# CDR3 swaps in a nanobody against an HK97 gp10 family phage protein

The target is an HK97 gp10 family phage protein from Actinomycetes, possibly one domain of it.

Target sequence: MARRGRVTVRVSGRDRLRRRLEDLPEDIGQALRKGVRESAEAVRDDTKRGVRVDTGNLRDNVGIEYEEDGLVATVGWHEDSEYYAVFHERGTRSIPAQPALGPALERERARYRARLTAEVRAVLR

Starting nanobody, numbered sequentially along the chain: QVKLEESGGGSVQAGGSLRLSCAASGHTFSSYAMGWFRQVPGKEREGVARIRSSDGSTWYADSVRDRFTISQDNAKNTVYLQMNSLKLEDTAIYYCTLEDLDVIGVYGDDYVWGQGTQVTVSS

Structure prediction before any mutation:
């Protein structure tokens, strides 16, 4: 069954240009995981604020799942039973779009590199 | 399975022009941008140009502004990089990228990368 757009977005502290996650110094890895968590929480909370009050199940069900030992997070609606979120996020012919997740990710995109840099600097001189 | 195929690289004398092409095939992201990075061996990859598919908005590195132009043909899932007034410093491997705008990441985790095409500028 074809999907009708996004129900989740991804926040990654993973450096695909490096060889392996195991090559990170322990304190750098912990700083990146913290930055990913804080970024994912900001996106989740911002998404919840953007969902209209009369759609409380959508708001209440915005969640975070972590992958790659916390170096990757996905934010949004993760359950198949929540597929209706895409109808509200992108709209349909009969439902006007009221995106919450996309705008939340875009606001965090503007801050993300600075957030991660600050966490890494906190563990370096 | 998304694939990026670059073409149009080669050798040219300084002051000359080249046009790079990159075709994406397979499934694509619902929100995306395409663009180009370049890499001189032994140095970090650097961004060159980027175009957002939905609205055509562009970005250029300062070192190529006014000399390079990125454009797109959405019907063919293809982007082009017109490189004019080429300099010796433009010699590099040029990588096409497809950026998933549903991801925020660091150093390439938000990109699909092509295999690269060599551009060589000689005096």
């Amino acid at each position: 069954m074809a999907r009708r757009g996004r129900v989740t977005v991804r926040v990654s502290g993973r450096d695909r240009l490096r060889r392996r996650l195991e090559d990170l110094p322990e304190d750098i890895g912990q700083a990146l995981r913290k930055g990913v968590r804080e970024s994912a929480e900001a996106v989740r909370d911002d998404t919840k604020r953007g969902v209209r009050v009369d759609t409380g199940n959508l708001r209440d069900n915005v969640g975070i799942e972590y992958e790659e030992d916390g170096l990757v997070a996905t934010v949004g609606w993760h359950e198949d039973s929540e597929y209706y979120a895409v109808f509200h996020e992108r709209g349909t012919r009969s439902i006007p779009a009221q995106p919450a997740l996309g705008p939340a990710l875009e606001r965090e995109r503007a801050r993300y590199r600075a957030r991660l840099t600050a966490e890494v600097r906190a563990v370096l001189r | 399975q998304v694939k990026l195929e670059e073409s149009g690289g080669g050798s040219v004398q300084a002051g000359g022009s080249l046009r790079l092409s990159c075709a994406a095939s397979g499934h694509t992201f619902s929100s995306y941008a395409m663009g180009w990075f370049r890499q001189v061996p032994g140095k970090e990859r650097e961004g060159v140009a980027r175009i957002r598919s939905s609205d055509g908005s562009t970005w250029y590195a300062d070192s190529v502004r006014d000399r390079f132009t990125i454009s797109q043909d959405n019907a063919k899932n293809t982007v082009y990089l017109q490189m004019n007034s080429l300099k010796l410093e433009d010699t590099a491997i040029y990588y096409c990228t497809l950026e998933d705008l549903d991801v925020i990441g660091v150093y390439g985790d938000d990109y699909v990368w092509g295999q690269g095409t060599q551009v060589t500028v000689s005096s």

Every structure and every binding outcome below is computed; none is measured.

## D102 and the target's N-terminal strand

Trial 1 combines three swaps in the binder's CDR3: D102P, V106I and Y107M. Per the model, binding relative to the starting design, the first current lead, moves sharply downward, and the lead stays as it is. In that lead, D102 forms a salt bridge with target R6 and pairs backbone to backbone with R10, V106 packs on G13, Y112 and L116, and Y107 packs on D15 and L17. The variant settles into no reliable pose, so its new contacts cannot be read. Losing the negative charge beside R6 probably hurts, but the three swaps cannot be separated.

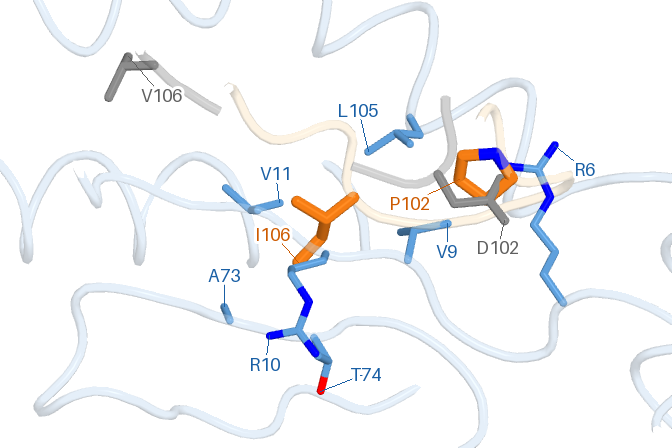
D102P and V106I in orange over the old side chains in gray, with target residues including R6, R10 and L105 in blue. Dashes in these pictures mark polar contacts in a single prediction; the text follows the consensus of the predictions, so the two can differ.

Trial 2 pairs D102F with G105R, both in CDR3. Judged against the current lead, the double variant's predicted hold on the target is looser, and neither swap is kept. D102 gives up its acidic group for a phenyl ring, while G105, which only grazes target S12 and Y112, gains a long, positively charged side chain. No dependable pose emerges. Added positive charge is a likely handicap against so arginine-rich a surface.

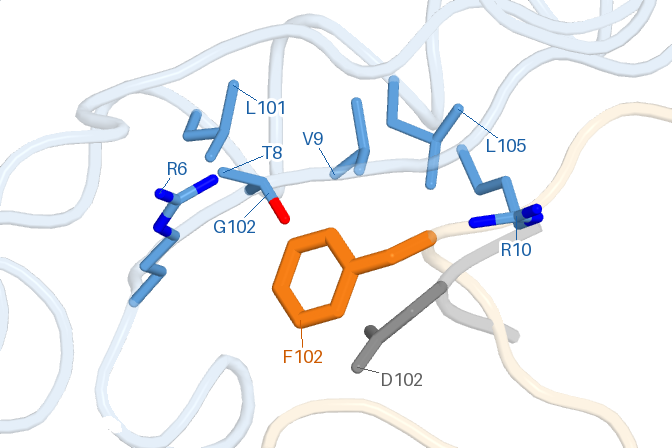
D102F beside target residues R6, R10, L101 and L105.

Trial 3 makes one swap, D102A. In silico, the variant's affinity declines strongly relative to the current lead, which is retained. Alanine removes the carboxylate that bridges to target R6 and puts only a small methyl group in its place. The model finds no trustworthy pose for the result. With nothing else changed, this trial isolates the position, and the lost charge is the simplest explanation.

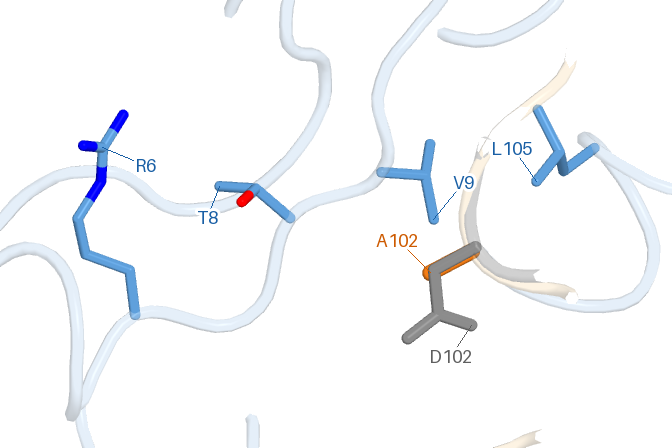
D102A beside target residues R6, T8, V9 and L105.

Trial 4 brings together D102L, V106P and Y107F. The deal with this variant is that it is predicted to bind the target worse, so the current lead stands. Leucine cannot replace D102's salt bridge with target R6, and that is a plausible part of the loss. V106 and Y107 start out packed on G13, Y112 and L116, and on D15 and L17, respectively. Without a confident placement, their shares remain unknown.

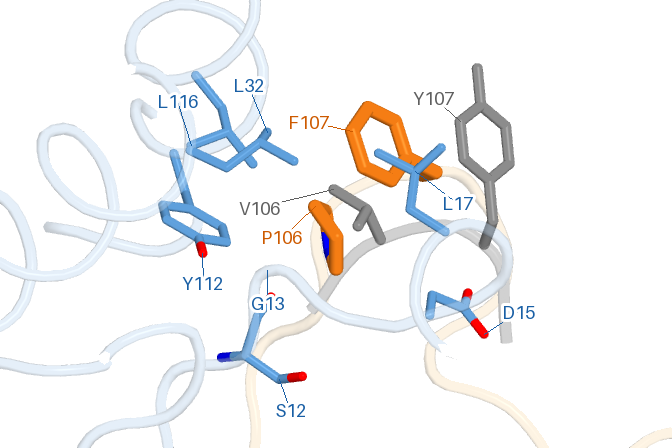
V106P and Y107F beside target residues G13, D15, L17, L32, Y112 and L116.

## Along CDR3 to its acidic end

Trial 5 tests G108E alone. Per the model, binding relative to the current lead moves downward, and the glycine stays. G108 has only a glancing contact with target R16. An acidic side chain might be expected to suit a nearby arginine, yet the variant yields no reliable pose, and the contacts do not explain the result.

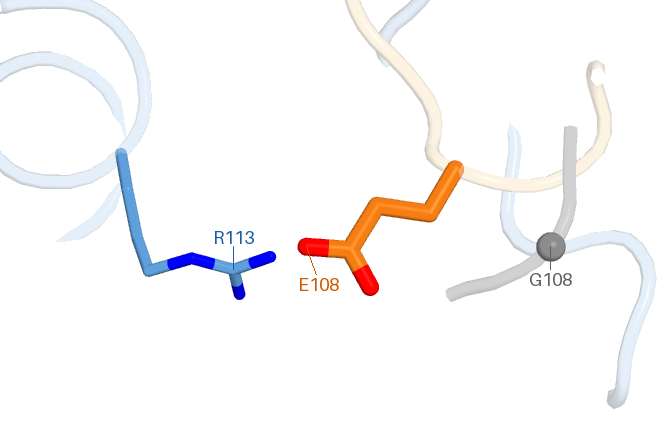
G108E beside target residue R113.

Trial 6 joins I104F, Y107F and D109V. Judged against the current lead, the triple variant's modelled hold on the target is much looser, and none of the swaps carries forward. I104 is a central anchor: it pairs backbone to backbone with target R10 and S12 and packs on V11, L105, E108, R109 and Y112. D109 hydrogen-bonds to S12 and forms salt bridges with R14 and R16. Valine cannot make those charged contacts, a likely cost, though the model offers no clear pose to confirm it.

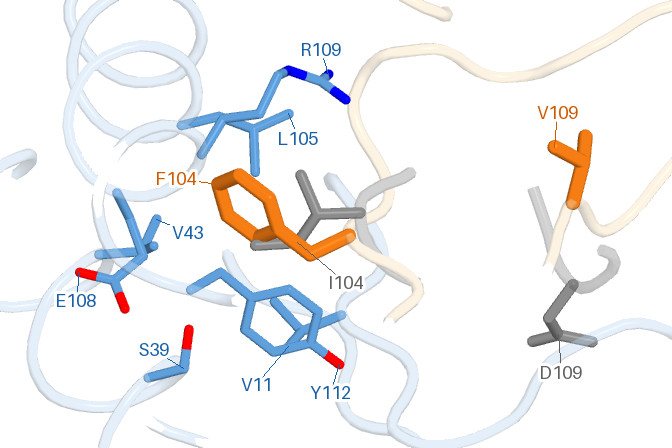
I104F and D109V beside target residues including V11, L105, R109 and Y112.

Trial 7 couples D102Y with Y107E. In silico, the variant's affinity drops far below that of the current lead, which is unchanged. One swap removes an acid next to target R6; the other puts an acid where Y107 packs on D15 and L17. Negative charge facing D15 is probably unwelcome, but the pose is too uncertain to divide the blame.

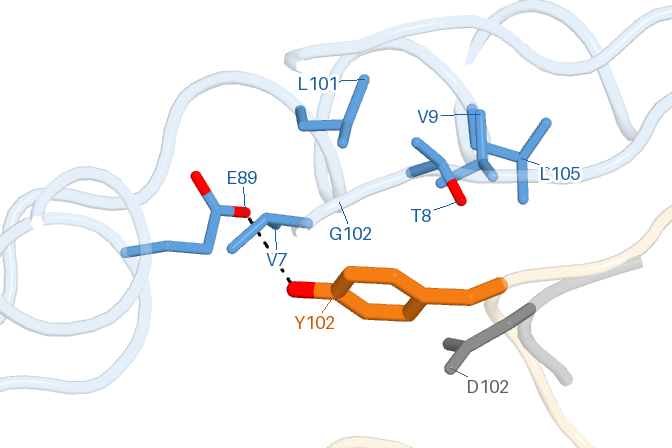
D102Y beside target residues including V9, E89, L101 and L105.

Trial 8 changes only G105, to threonine: G105T. The short version is that this variant is predicted to bind the target much worse, so G105 remains. The glycine makes only slight contact with target S12 and Y112. No firm pose is available for threonine, but the result suggests that there is little room here for even a modest side chain.

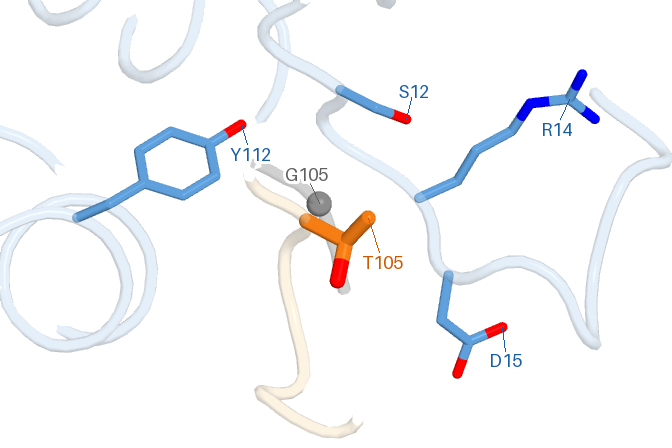
G105T beside target residues S12, R14, D15 and Y112.

Trial 9 introduces E99L, V103T and D109P together. Per the model, binding relative to the current lead moves steeply downward, and all three are dropped. E99 lies lightly against target R109, V103 packs on R10 while its backbone hydrogen-bonds to R109, and D109 bridges to R14 and R16. Two acids vanish near arginines, which plausibly weakens attraction. The variant has no confident pose, and no single swap can be held responsible.

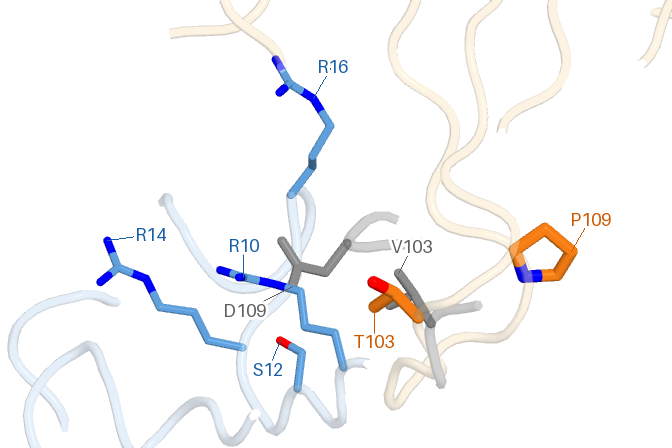
V103T and D109P beside target residues R10, S12, R14 and R16.

Trial 10 pairs G105L with D109Q. Judged against the current lead, the variant's predicted grip is far looser, and the lead is kept. Glutamine is polar but uncharged, so it cannot restore D109's salt bridges with target R14 and R16; leucine also adds bulk at G105. Either could contribute, and the unsettled pose does not say which.

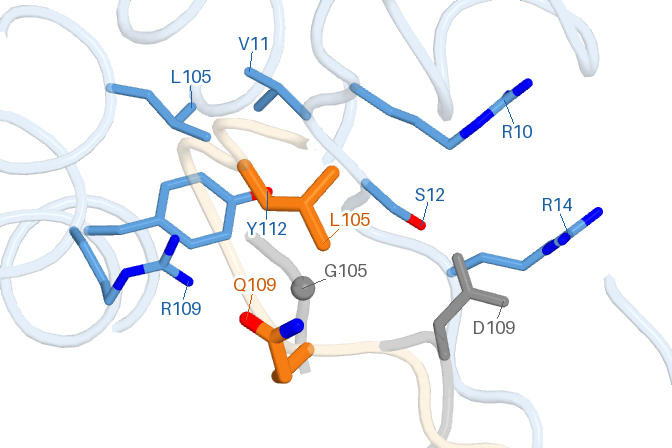
G105L and D109Q beside target residues including S12, R14, R109 and Y112.

## Position 106 and its neighbors

Trial 11 makes the single swap V106F. In silico, the variant's affinity improves over the current lead, and V106F is carried forward. V106 packs on target G13, Y112 and L116. F106 packs on L32, R113 and L116, and its backbone now hydrogen-bonds to S12 and R113. Neighboring Y107 leaves L17 and gains G13, R14 and L32. The larger aromatic side chain probably covers this partly greasy helical surface better.

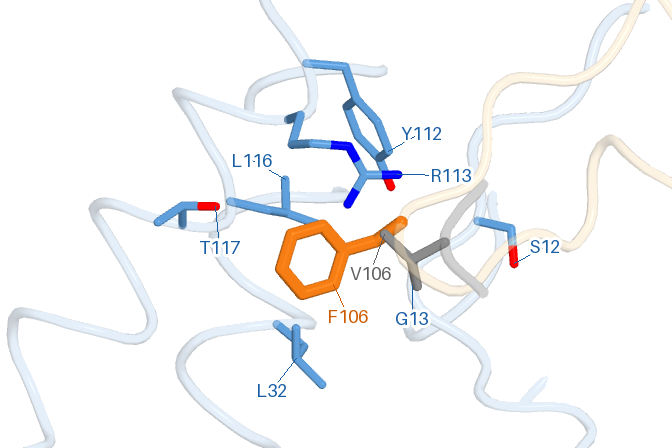
V106F beside target residues S12, L32, Y112, R113, L116 and T117.

Trial 12, built on the F106 lead, combines D102Y and Y107L. The upshot for this variant is that it is predicted to bind the target much worse, so neither swap is adopted. In this lead D102 packs on target V9 and still pairs with the R10 backbone, while Y107 packs on G13, R14, D15 and L32. Removing an acid from an arginine-rich setting is again a likely cost, but there is no dependable pose and Y107L changes too.

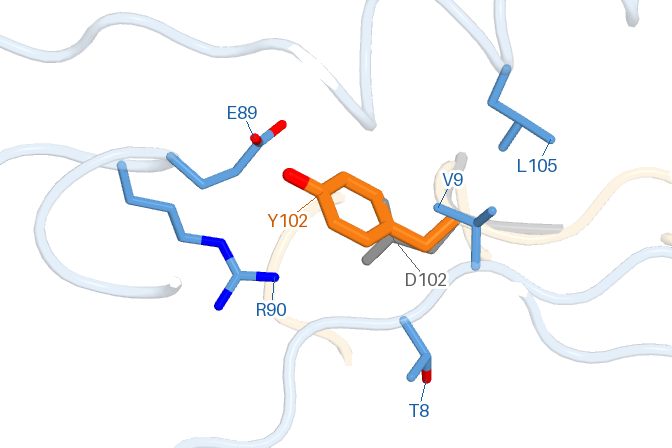
D102Y beside target residues T8, V9, E89, R90 and L105.

## The CDR3 acids and the target's arginines

Trial 13 joins F29Y in CDR1 with Y107F and D109E in CDR3. Per the model, binding relative to the current lead moves upward, and all three swaps enter the lead. Residue 29 has no steady target contact before or after. F107 keeps Y107's packing on G13, R14, D15 and L32. E109 keeps its hydrogen bond to S12; in place of D109's salt bridges with R14 and R16, its side chain hydrogen-bonds to the R14 backbone and its own backbone to R16. D110 gains a salt bridge with R109, and Y111 a backbone hydrogen bond to R16. Glutamate's extra reach may help, but the credit is shared.

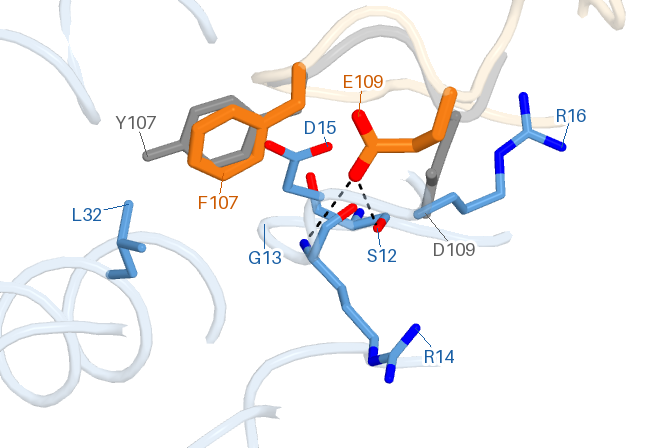
Y107F and D109E beside target residues S12, G13, R14, D15, R16 and L32.

Trial 14 tries D100Y with F106I. Judged against the current lead, the variant's modelled hold on the target is looser, and F106 stays. Residue 100 brushes target R109 either way. I106 keeps only L116, losing the packing on L32 and T117 and the backbone hydrogen bonds to S12 and R113; Y111 also loses its bond to R16. Isoleucine probably covers less surface than the aromatic ring, though D100Y may contribute.

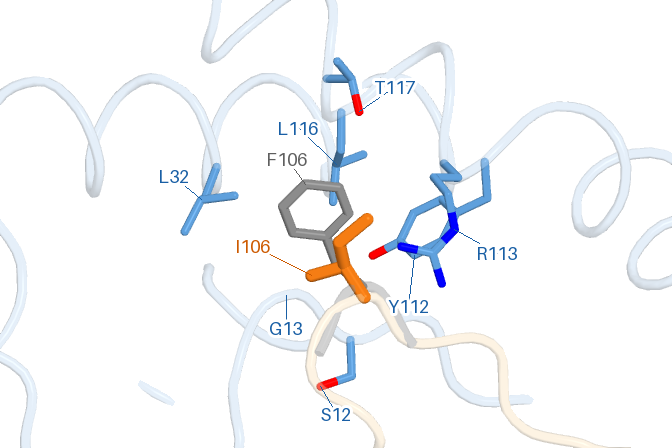
F106I beside target residues including L32, Y112, R113, L116 and T117.

Trial 15 combines I104Q and F106Y. In silico, the variant's affinity falls far below the current lead's, and both swaps are discarded. I104 still packs on target V11, L105, E108, R109 and Y112. Placing a polar glutamine in this largely greasy pocket is a likely penalty. F106Y adds only a hydroxyl to the ring, but without a reliable pose its effect cannot be isolated.

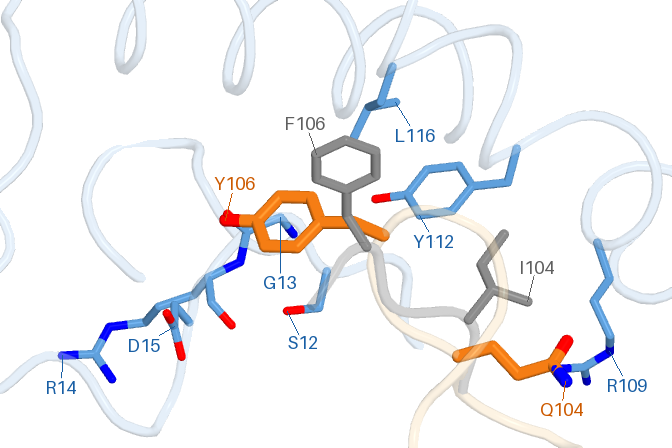
I104Q and F106Y beside target residues including S12, R109, Y112 and L116.

Trial 16 pairs V103Q with D110E. For this variant, the model's verdict is that it binds the target better, and both swaps join the lead. Q103 retains V103's packing on R10 and backbone hydrogen bond to R109. E110 exchanges D110's salt bridge with R109 for one with R113, and E109 now also packs on R14. The acid is preserved and finds another arginine, which may help; the contacts do not show how much each swap matters.

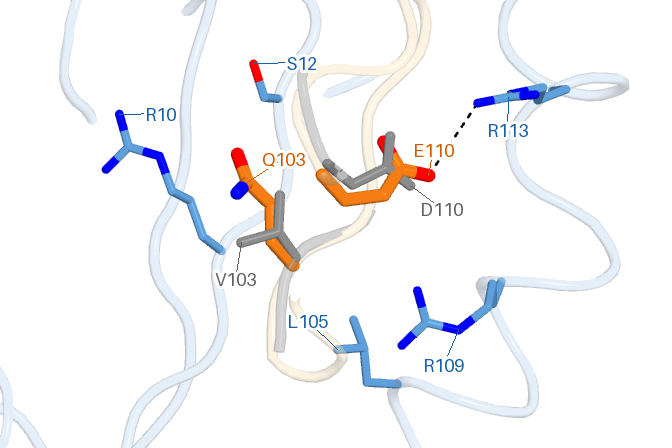
V103Q and D110E beside target residues R10, S12, L105, R109 and R113.

The last lead is the best design overall, predicted to bind far better than the starting one, with moderate confidence in its interface. It carries F29Y, V103Q, V106F, Y107F, D109E and D110E.

Final nanobody: QVKLEESGGGSVQAGGSLRLSCAASGHTYSSYAMGWFRQVPGKEREGVARIRSSDGSTWYADSVRDRFTISQDNAKNTVYLQMNSLKLEDTAIYYCTLEDLDQIGFFGEEYVWGQGTQVTVSS

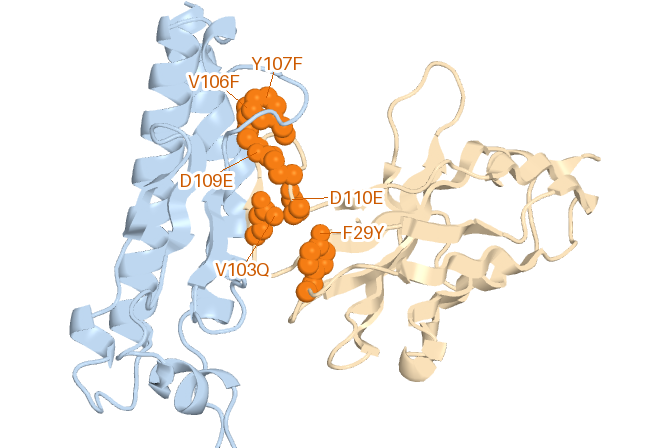
The whole final complex, with the target in pale blue, the binder in pale orange and the changed side chains as orange spheres.

## What this target wants from a binder

The predictions favor a CDR3 that joins a greasy center to acidic flanks. At 106, phenylalanine is the best supported choice: it improves the prediction alone, while isoleucine, proline and tyrosine appear only in weaker combinations. I104 fills the pocket around V11, L105 and Y112, and is best left alone; phenylalanine and glutamine there both accompany large losses, though never as lone swaps.

Acids suit the arginines. D102 is worth keeping, since alanine alone is costly and every other replacement tried sits in a losing variant, even though its salt bridge with R6 is absent from the final interface. At 109, acids hold up where valine, proline and glutamine accompany losses. Glutamate at 110 reaches R113, and E99 pairs with R109 in the final model.

At 107, phenylalanine fits the final lead but also appears in weaker combinations, so its own value is unsettled. Glutamine at 103 is compatible, with its separate benefit unknown. The predictions advise against side chains at G105 and G108, where threonine and glutamate, respectively, do harm on their own. The G108 result is also a caution: an added acid near an arginine does not guarantee a better prediction.